Q: The target is the DUF448 domain-containing protein from a Clostridiales bacterium: MTGKKVPMRTCIACRACKEKKDLLRIVKTNEGIVPDASGKLSGRGAYVCYDSVCVAKMKKTKALNRAFSCDVPESVYDGIEEAIKSENKS

The starting antibody Fv, numbered sequentially along each chain (H: heavy, L: light, with target residues unprefixed), is: VH: EVQLVESGGGLVQPGGSLRLSCAASGFTVYYYDMHWVRQAPGKGLEWVARIYPAFGVTRYADSVKGRFTISADTSKNTAYLQMNSLRAEDTAVYYCSRTKGVRPNGLPVWGQGTLVTVSS VL: DIQMTQSPSSLSASVGDRVTITCRASQDIDNALAWYQQKPGKAPKLLIYSATTLQSGVPSRFSGSRSGTDFTLTISSLQPEDFATYYCQQLLLLPYTFGQGTKVEIK

The two are predicted to dock like this:
Amino acid sequence: MTGKKVPMRTCIACRACKEKKDLLRIVKTNEGIVPDASGKLSGRGAYVCYDSVCVAKMKKTKALNRAFSCDVPESVYDGIEEAIKSENKS
Amino acid sequence: EVQLVESGGGLVQPGGSLRLSCAASGFTVYYYDMHWVRQAPGKGLEWVARIYPAFGVTRYADSVKGRFTISADTSKNTAYLQMNSLRAEDTAVYYCSRTKGVRPNGLPVWGQGTLVTVSS
Amino acid sequence: DIQMTQSPSSLSASVGDRVTITCRASQDIDNALAWYQQKPGKAPKLLIYSATTLQSGVPSRFSGSRSGTDFTLTISSLQPEDFATYYCQQLLLLPYTFGQGTKVEIK
């Protein structure tokens, strides 16, 4: 039977609902804020489209600060932006 | 418990290359902004480079862009500064340093420094 | 680039004096400022972070304050071990510039 559900998540910037595999997951762990390509890291997750418009909006609004309830390092936002650029060029 | 130990400094001719290492203990470099800061003899402090290893994002001072590369090897818990096309003005003690974690505006952890001398 | 103008460049003071060092940013940096102490031949030591917060293990005679783009490090009663050079650093925008330093000499 076709009862397997495809996991869906909402982009933090544009609120589009997409398959989890099509979004970049960012996790706040007890140690720090990291990307999660596997989808298996424990912690509070946030998701963003591989789209420069979404990333720009997320940086401008500091959306991760709200989602993680902390001041998020500029390096995290820069890293997400660079990850999106790298993925889109390939 | 938290420590940074720099190594790899030495005497090098202009145009030469050197790789500095910053071995970390007591914490995992993957989760922190790691910095290189230098100090020319008798001079003030100058920020050089930053890496956030979890994302691989790097940033550089204009004086070193294109010549220096900061990197990290999380399996060895070590940050690196590859210095190419060295010039006399790169002569300095090089320190590695770490941020306080999530967004404190300061560098609480420093190594002892390693001296790089660029001289004919 | 954000310029950090530190004053004075040097000073001499007696044990027990109140010492004030100022750092002016060329533009708004919010509270993204740190103060460091450096003794000869040693790495810098963080004293104050986020403009006003005392780093763990730093004596309470050290304090930081902010008024707009003017930042102040105060040593309320100078001790012999406070002979050092002091630096401010902004950490808001790249490059993370330092002030030129203030050398404190004990008479």

A: All structures and binding effects here are computed predictions, and none comes from a measurement.

Q: Does H:Tyr31Phe render the binder less effective at binding the target?

A: No, it is predicted to be about equally effective. Both rings rest against Glu31, Gly32 and Val34, so the hydroxyl seems to add little at this stage. The starting design remains the template, the best so far and the base for the next variant.

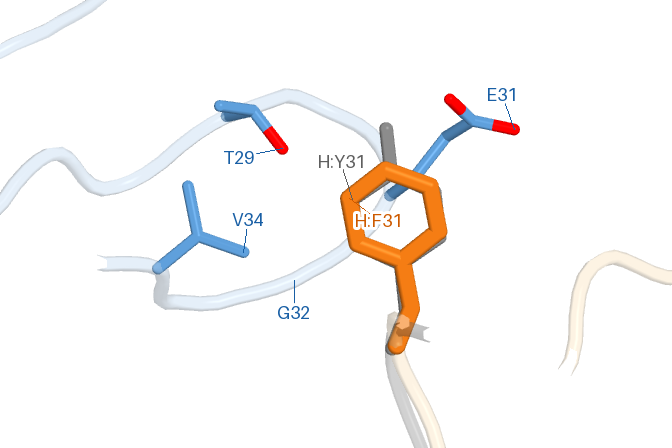
H:Tyr31Phe near target Glu31, Gly32 and Val34, with the old side chain in gray, the new one in orange and target residues in blue. In every panel, a dashed line is a polar contact in that particular model; some don't hold up in repeat predictions, and the text doesn't count them.

Q: Tell me what H:Tyr30Asp, H:Tyr31Glu, H:Arg50Lys and H:Arg103Phe together do to affinity.

A: They lower predicted affinity sharply, leaving no reliable pose. In the template, both tyrosines lie against Val34, H:Arg50 hydrogen-bonds to Ser75 and pairs with Asp78, and H:Arg103 hydrogen-bonds to the Val72 backbone. Acids probably make poor neighbors for Val34 and Glu31, but no single substitution can be blamed.

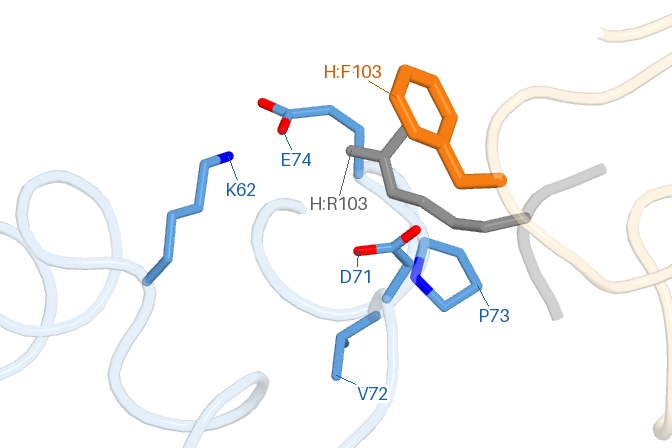
H:Arg103Phe, laid onto the template's pose, near target Lys62, Asp71 and Val72.

Q: Is the H:Arg59Lys variant worse at binding than the template?

A: Yes, it is predicted to be worse, and its placement is uncertain. H:Arg59, in CDR-H2, forms salt bridges with Asp78 and Glu82 on a target helix. Lysine keeps the charge, but its single amino group may not span both acids as arginine's broad guanidinium does.

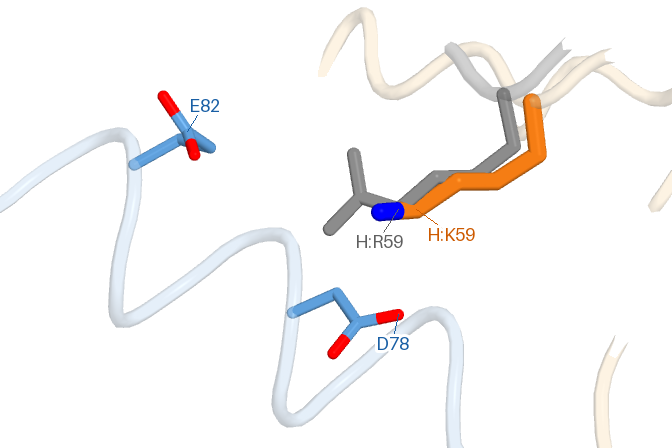
H:Arg59Lys with target Asp78 and Glu82.

Q: Verdict on H:Thr99Ser, H:Val102Leu and H:Asn105Gly?

A: Beneficial, by prediction, and this becomes the template. All lie in CDR-H3. Valine at H:102 touches Pro73, whereas the longer leucine reaches Gly32 and Ile33, and H:Pro104 now meets Asp71. Positions H:99 and H:105 make no lasting target contact before or after. The loop may sit better, though the credit belongs to the set.

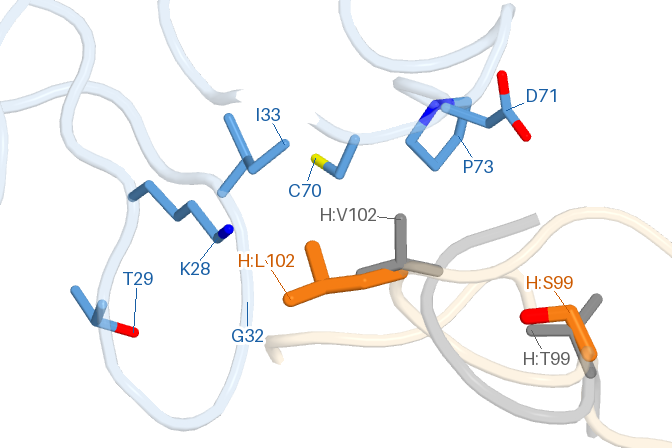
H:Val102Leu and H:Thr99Ser, with target residues including Gly32, Ile33, Asp71 and Pro73.

Q: Do H:Tyr31Phe, H:Phe55Ile and H:Pro104Thr make the binder less effective?

A: Yes, far less in the prediction, with no dependable pose. H:Phe55 normally nestles among Ile26, Val34, Pro35, Val76, Gly79 and Ile80, a hydrophobic patch that the smaller, branched isoleucine may fill poorly. Replacing H:Pro104, which touches Asp71, could also loosen CDR-H3. H:Tyr31Phe is neutral alone on the starting design, so suspicion falls on the other two.

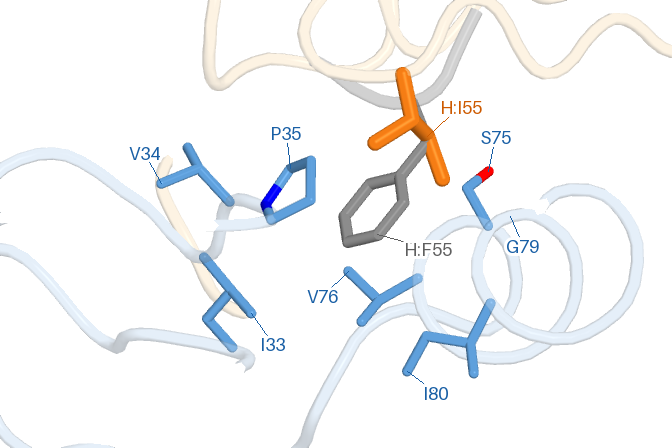
H:Phe55Ile, laid onto the template's pose, near target Val34, Pro35, Val76 and Ile80.

Q: Tell me what L:Ala32Lys does to affinity.

A: It lowers predicted affinity greatly, and the complex cannot be modelled with confidence. This CDR-L1 alanine has no regular contact with the target, so lost contacts don't explain the result. A long, charged side chain may fit badly beside this template's neighboring loops.

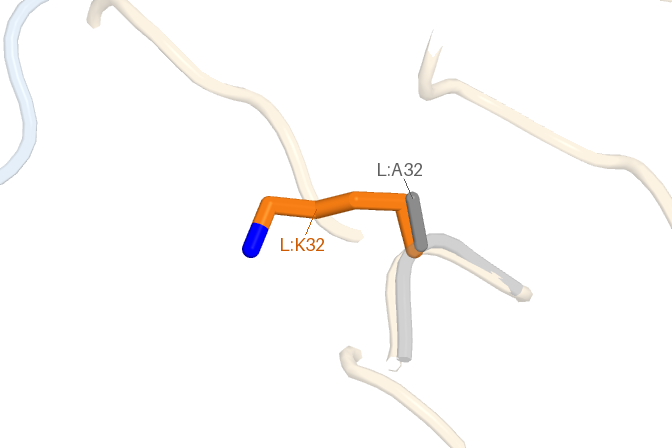
L:Ala32Lys, laid onto the template's pose, with no target residue near enough to draw.

Q: Is the H:Lys100Asp variant worse at binding than the template?

A: No, it is predicted to be far better, and it becomes the template. Neither side chain holds a contact with the target, so the effect appears indirect. H:Tyr32 now rests against Glu31 and hydrogen-bonds to it, and H:Leu102 also reaches Glu31, while H:Arg50 loses its hydrogen bond to Ser75. Reversing the charge may help CDR-H3 and CDR-H1 settle against the target's Glu31 loop.

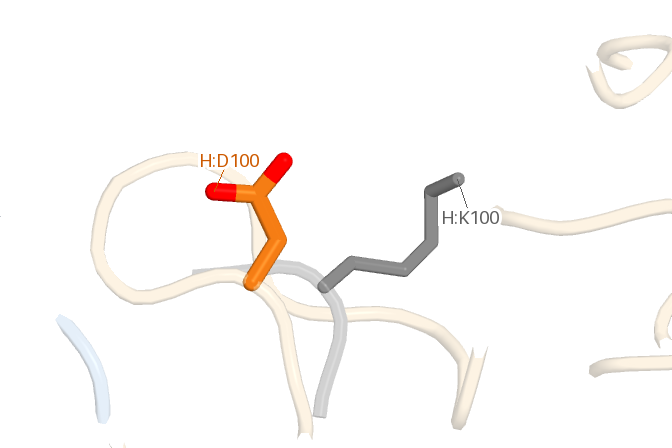
H:Lys100Asp, with no target residue near enough to draw.

Q: Verdict on H:Arg103His?

A: Detrimental, according to the prediction. In this template the arginine no longer engages the target steadily, and neither does histidine. Elsewhere, H:Tyr32 lets go of Glu31 and H:Leu102 of Lys28, while hydrogen bonds appear from H:Tyr31 to Glu31 and from H:Arg50 to Ser75. That exchange seems unfavorable here, and the template stays.

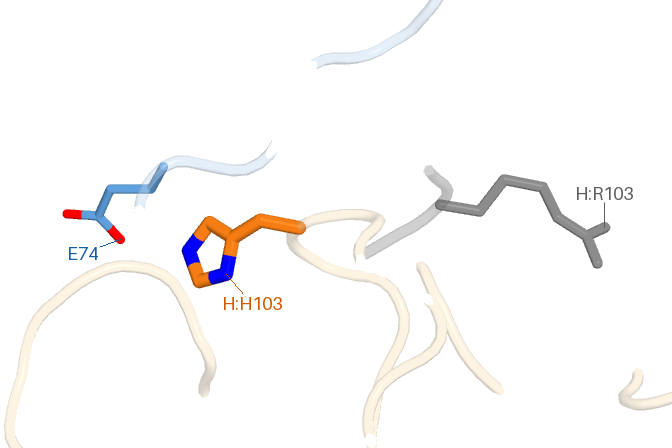
H:Arg103His near target Glu74, with the old binder laid onto the new pose.

Q: Do H:Arg103His, H:Leu107Phe, L:Ala32Lys and L:Thr53Ser render the binder less effective?

A: No, it is predicted to be more effective, and all four enter the template. L:Lys32 forms a salt bridge with Asp71, where alanine offers nothing. The other three positions have no stable target contact before or after.

Both L:Ala32Lys and H:Arg103His do harm alone, the former on an older template, so context matters. Perhaps removing the arginine's positive charge, or having H:Asp100 in place, lets the lysine reach Asp71, but no variant isolates that.

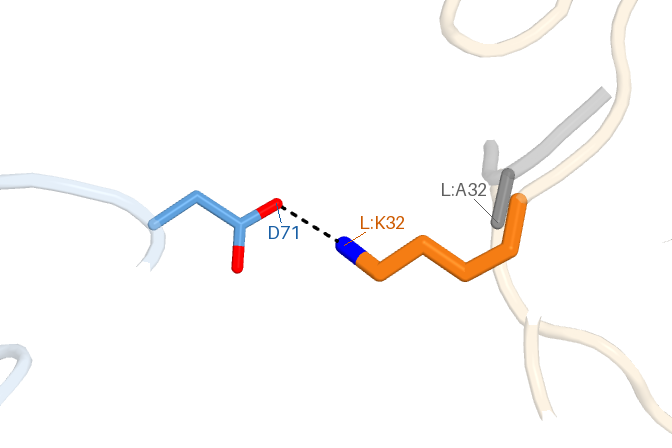
L:Ala32Lys with target Asp71.

Q: Tell me what H:Tyr30Gln does to affinity.

A: It lowers predicted affinity a great deal. The CDR-H1 tyrosine lies against Val34 on a target strand, whereas glutamine only grazes it. A flexible polar side chain probably cannot cover that hydrophobic surface as a ring does, and a new contact between H:Val57 and Ser75 does not compensate.

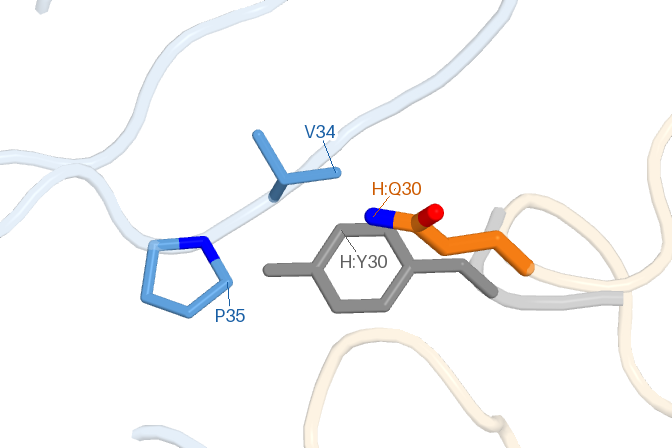
H:Tyr30Gln beside target Val34 and Pro35.

Q: Is the variant with H:Tyr30Phe, H:Arg50Asn, H:Phe55Asn and H:Arg59Lys worse at binding than the template?

A: Yes, far worse by prediction, and no trustworthy pose emerges. Neutral asparagine cannot keep the salt bridges that H:Arg50 now makes with Glu74 and Asp78, and at H:55 it offers a polar group to the hydrophobic patch. H:Arg59Lys is unfavorable alone on the starting design. Amid these changes, phenylalanine at H:30 cannot be judged.

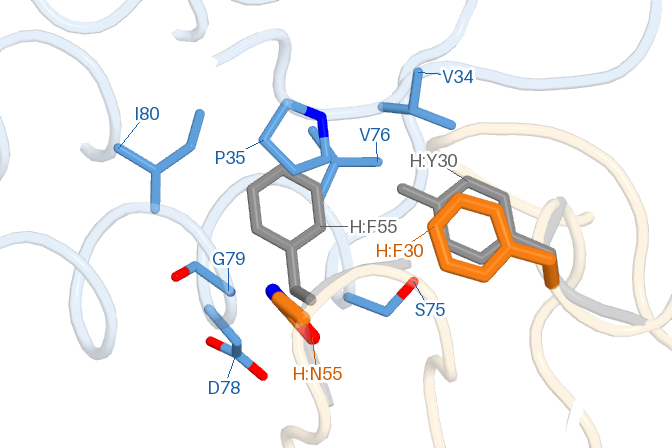
H:Phe55Asn and H:Tyr30Phe, laid onto the template's pose, near target Val34, Pro35, Val76 and Ile80.

Q: Verdict on H:Tyr52Glu?

A: Strongly detrimental in the prediction, with no convincing placement on the target. This CDR-H2 tyrosine hydrogen-bonds to the Ile33 backbone and leans on Ser75 and Val76, linking strand and helix. Glutamate lacks the ring and brings negative charge toward an already acidic surface, which likely explains the loss.

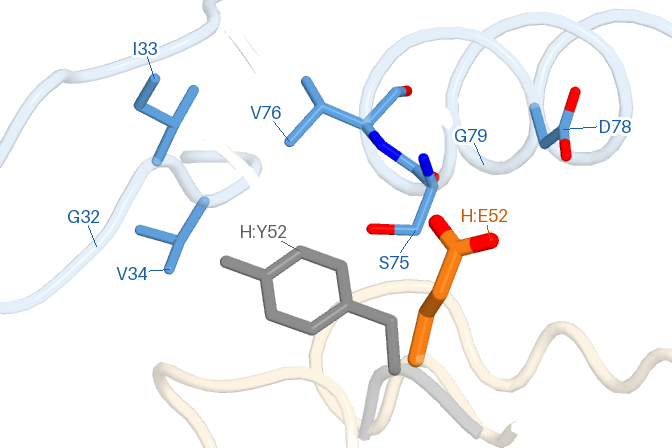
H:Tyr52Glu, laid onto the template's pose, near target Ile33, Ser75, Val76 and Asp78.

Q: Do H:Tyr30Trp, H:Tyr31His, H:Tyr52His and L:Leu92Asn make the binder less effective?

A: Yes, it is predicted to be less effective. H:Trp30 still covers Val34, and H:His31 adds hydrogen bonds to Thr29 and Glu31. However, H:His52 loses Val76, though it keeps Ser75 and the Ile33 backbone bond. H:Tyr32 trades its existing bond with Glu31 for one to that residue's backbone, and position L:92 gives up a faint contact with Glu74. The added hydrogen bonds apparently do not offset the losses.

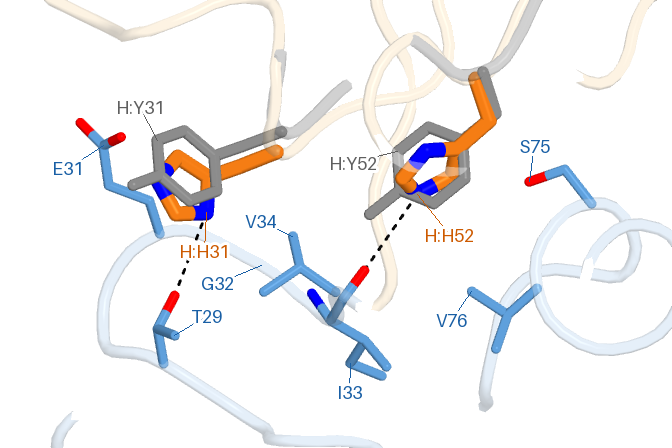
H:Tyr31His and H:Tyr52His, with target residues including Thr29, Glu31, Ile33 and Val76.

Q: Tell me what H:Gly101Leu does to affinity.

A: It leaves predicted affinity about unchanged, so the template keeps glycine. Glycine just brushes Ile33 and Pro73, while leucine sits against both and against Gly32. Its neighbor H:Leu102, however, loses Glu31 and Gly32, so the extra bulk seems merely to redistribute the packing.

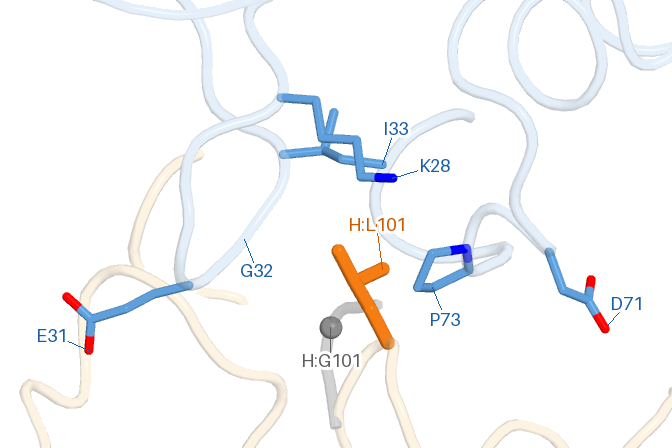
H:Gly101Leu near target Glu31, Gly32, Ile33 and Pro73.

Q: Is the variant with H:Tyr30Arg, H:Tyr31Phe and H:Leu102Tyr worse at binding than the template?

A: Yes, it is predicted to be far worse. H:Arg30, like glutamine there, hardly reaches Val34. H:Tyr102 keeps Lys28 and meets Cys70 but loses the leucine's hold on Glu31, Gly32 and Ile33. H:Tyr32 also parts from Glu31. H:Phe31 retains its packing and H:Val57 gains Ser75, so H:30 and H:102 are the likelier causes.

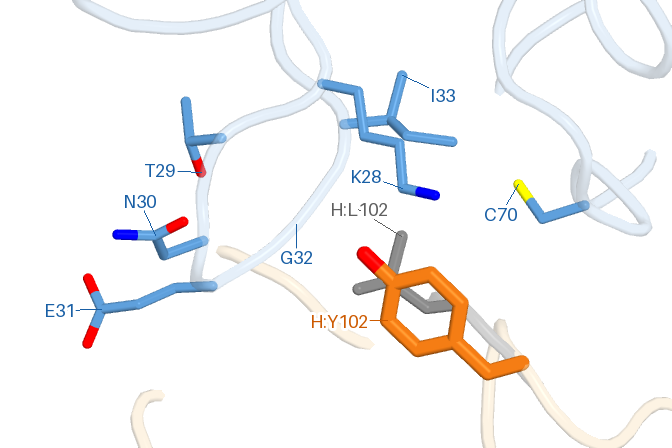
H:Leu102Tyr, with target residues including Lys28, Glu31, Ile33 and Cys70.

Q: Which design is best overall?

A: It is the template carrying H:Thr99Ser, H:Lys100Asp, H:Val102Leu, H:Arg103His, H:Asn105Gly, H:Leu107Phe, L:Ala32Lys and L:Thr53Ser. It is predicted to bind far better than the starting design, with a confidently modelled interface. Its sequence is: VH: EVQLVESGGGLVQPGGSLRLSCAASGFTVYYYDMHWVRQAPGKGLEWVARIYPAFGVTRYADSVKGRFTISADTSKNTAYLQMNSLRAEDTAVYYCSRSDGLHPGGFPVWGQGTLVTVSS VL: DIQMTQSPSSLSASVGDRVTITCRASQDIDNKLAWYQQKPGKAPKLLIYSATSLQSGVPSRFSGSRSGTDFTLTISSLQPEDFATYYCQQLLLLPYTFGQGTKVEIK

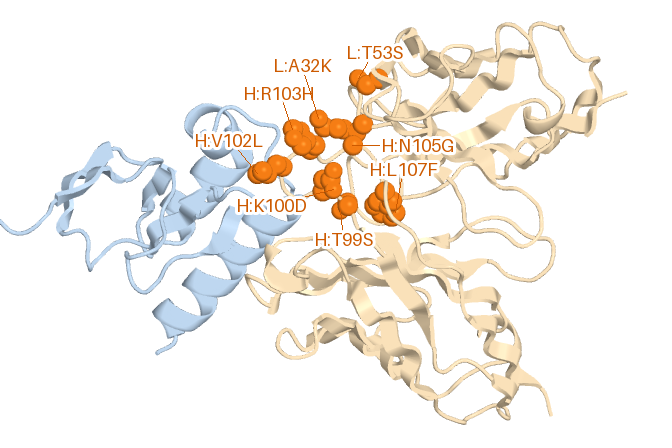
The final complex, with the target in pale blue, the binder in pale orange and side chains that differ from the start as orange spheres.

Q: What does this target want from a binder?

A: The predictions favor aromatic rings on its hydrophobic strand and helix faces: H:Tyr30 on Val34, H:Phe55 in the patch around Val34, Val76 and Ile80, and H:Tyr52 bonding to the Ile33 backbone while covering Val76. Around Glu31, they favor a ring at H:31, a hydrogen bond from H:Tyr32 and leucine packing at H:102.

The acidic residues suit positive partners: H:Arg50 for Glu74 and Asp78, H:Arg59 for Asp78 and Glu82, and, given the accompanying substitutions, L:Lys32 for Asp71. Hydrogen bonds from H:Asp33 to Ser75 and L:Tyr96 to Glu74 complete the polar contacts. Aspartate is strongly preferred to lysine at H:100, apparently through an indirect effect.

The predictions argue against flexible polar or charged replacements for the rings at H:30 and H:52, against lysine at H:59 and, less certainly, against shrinking H:Phe55. They also caution against making L:Ala32Lys or H:Arg103His in isolation, since each appears to depend on its surroundings.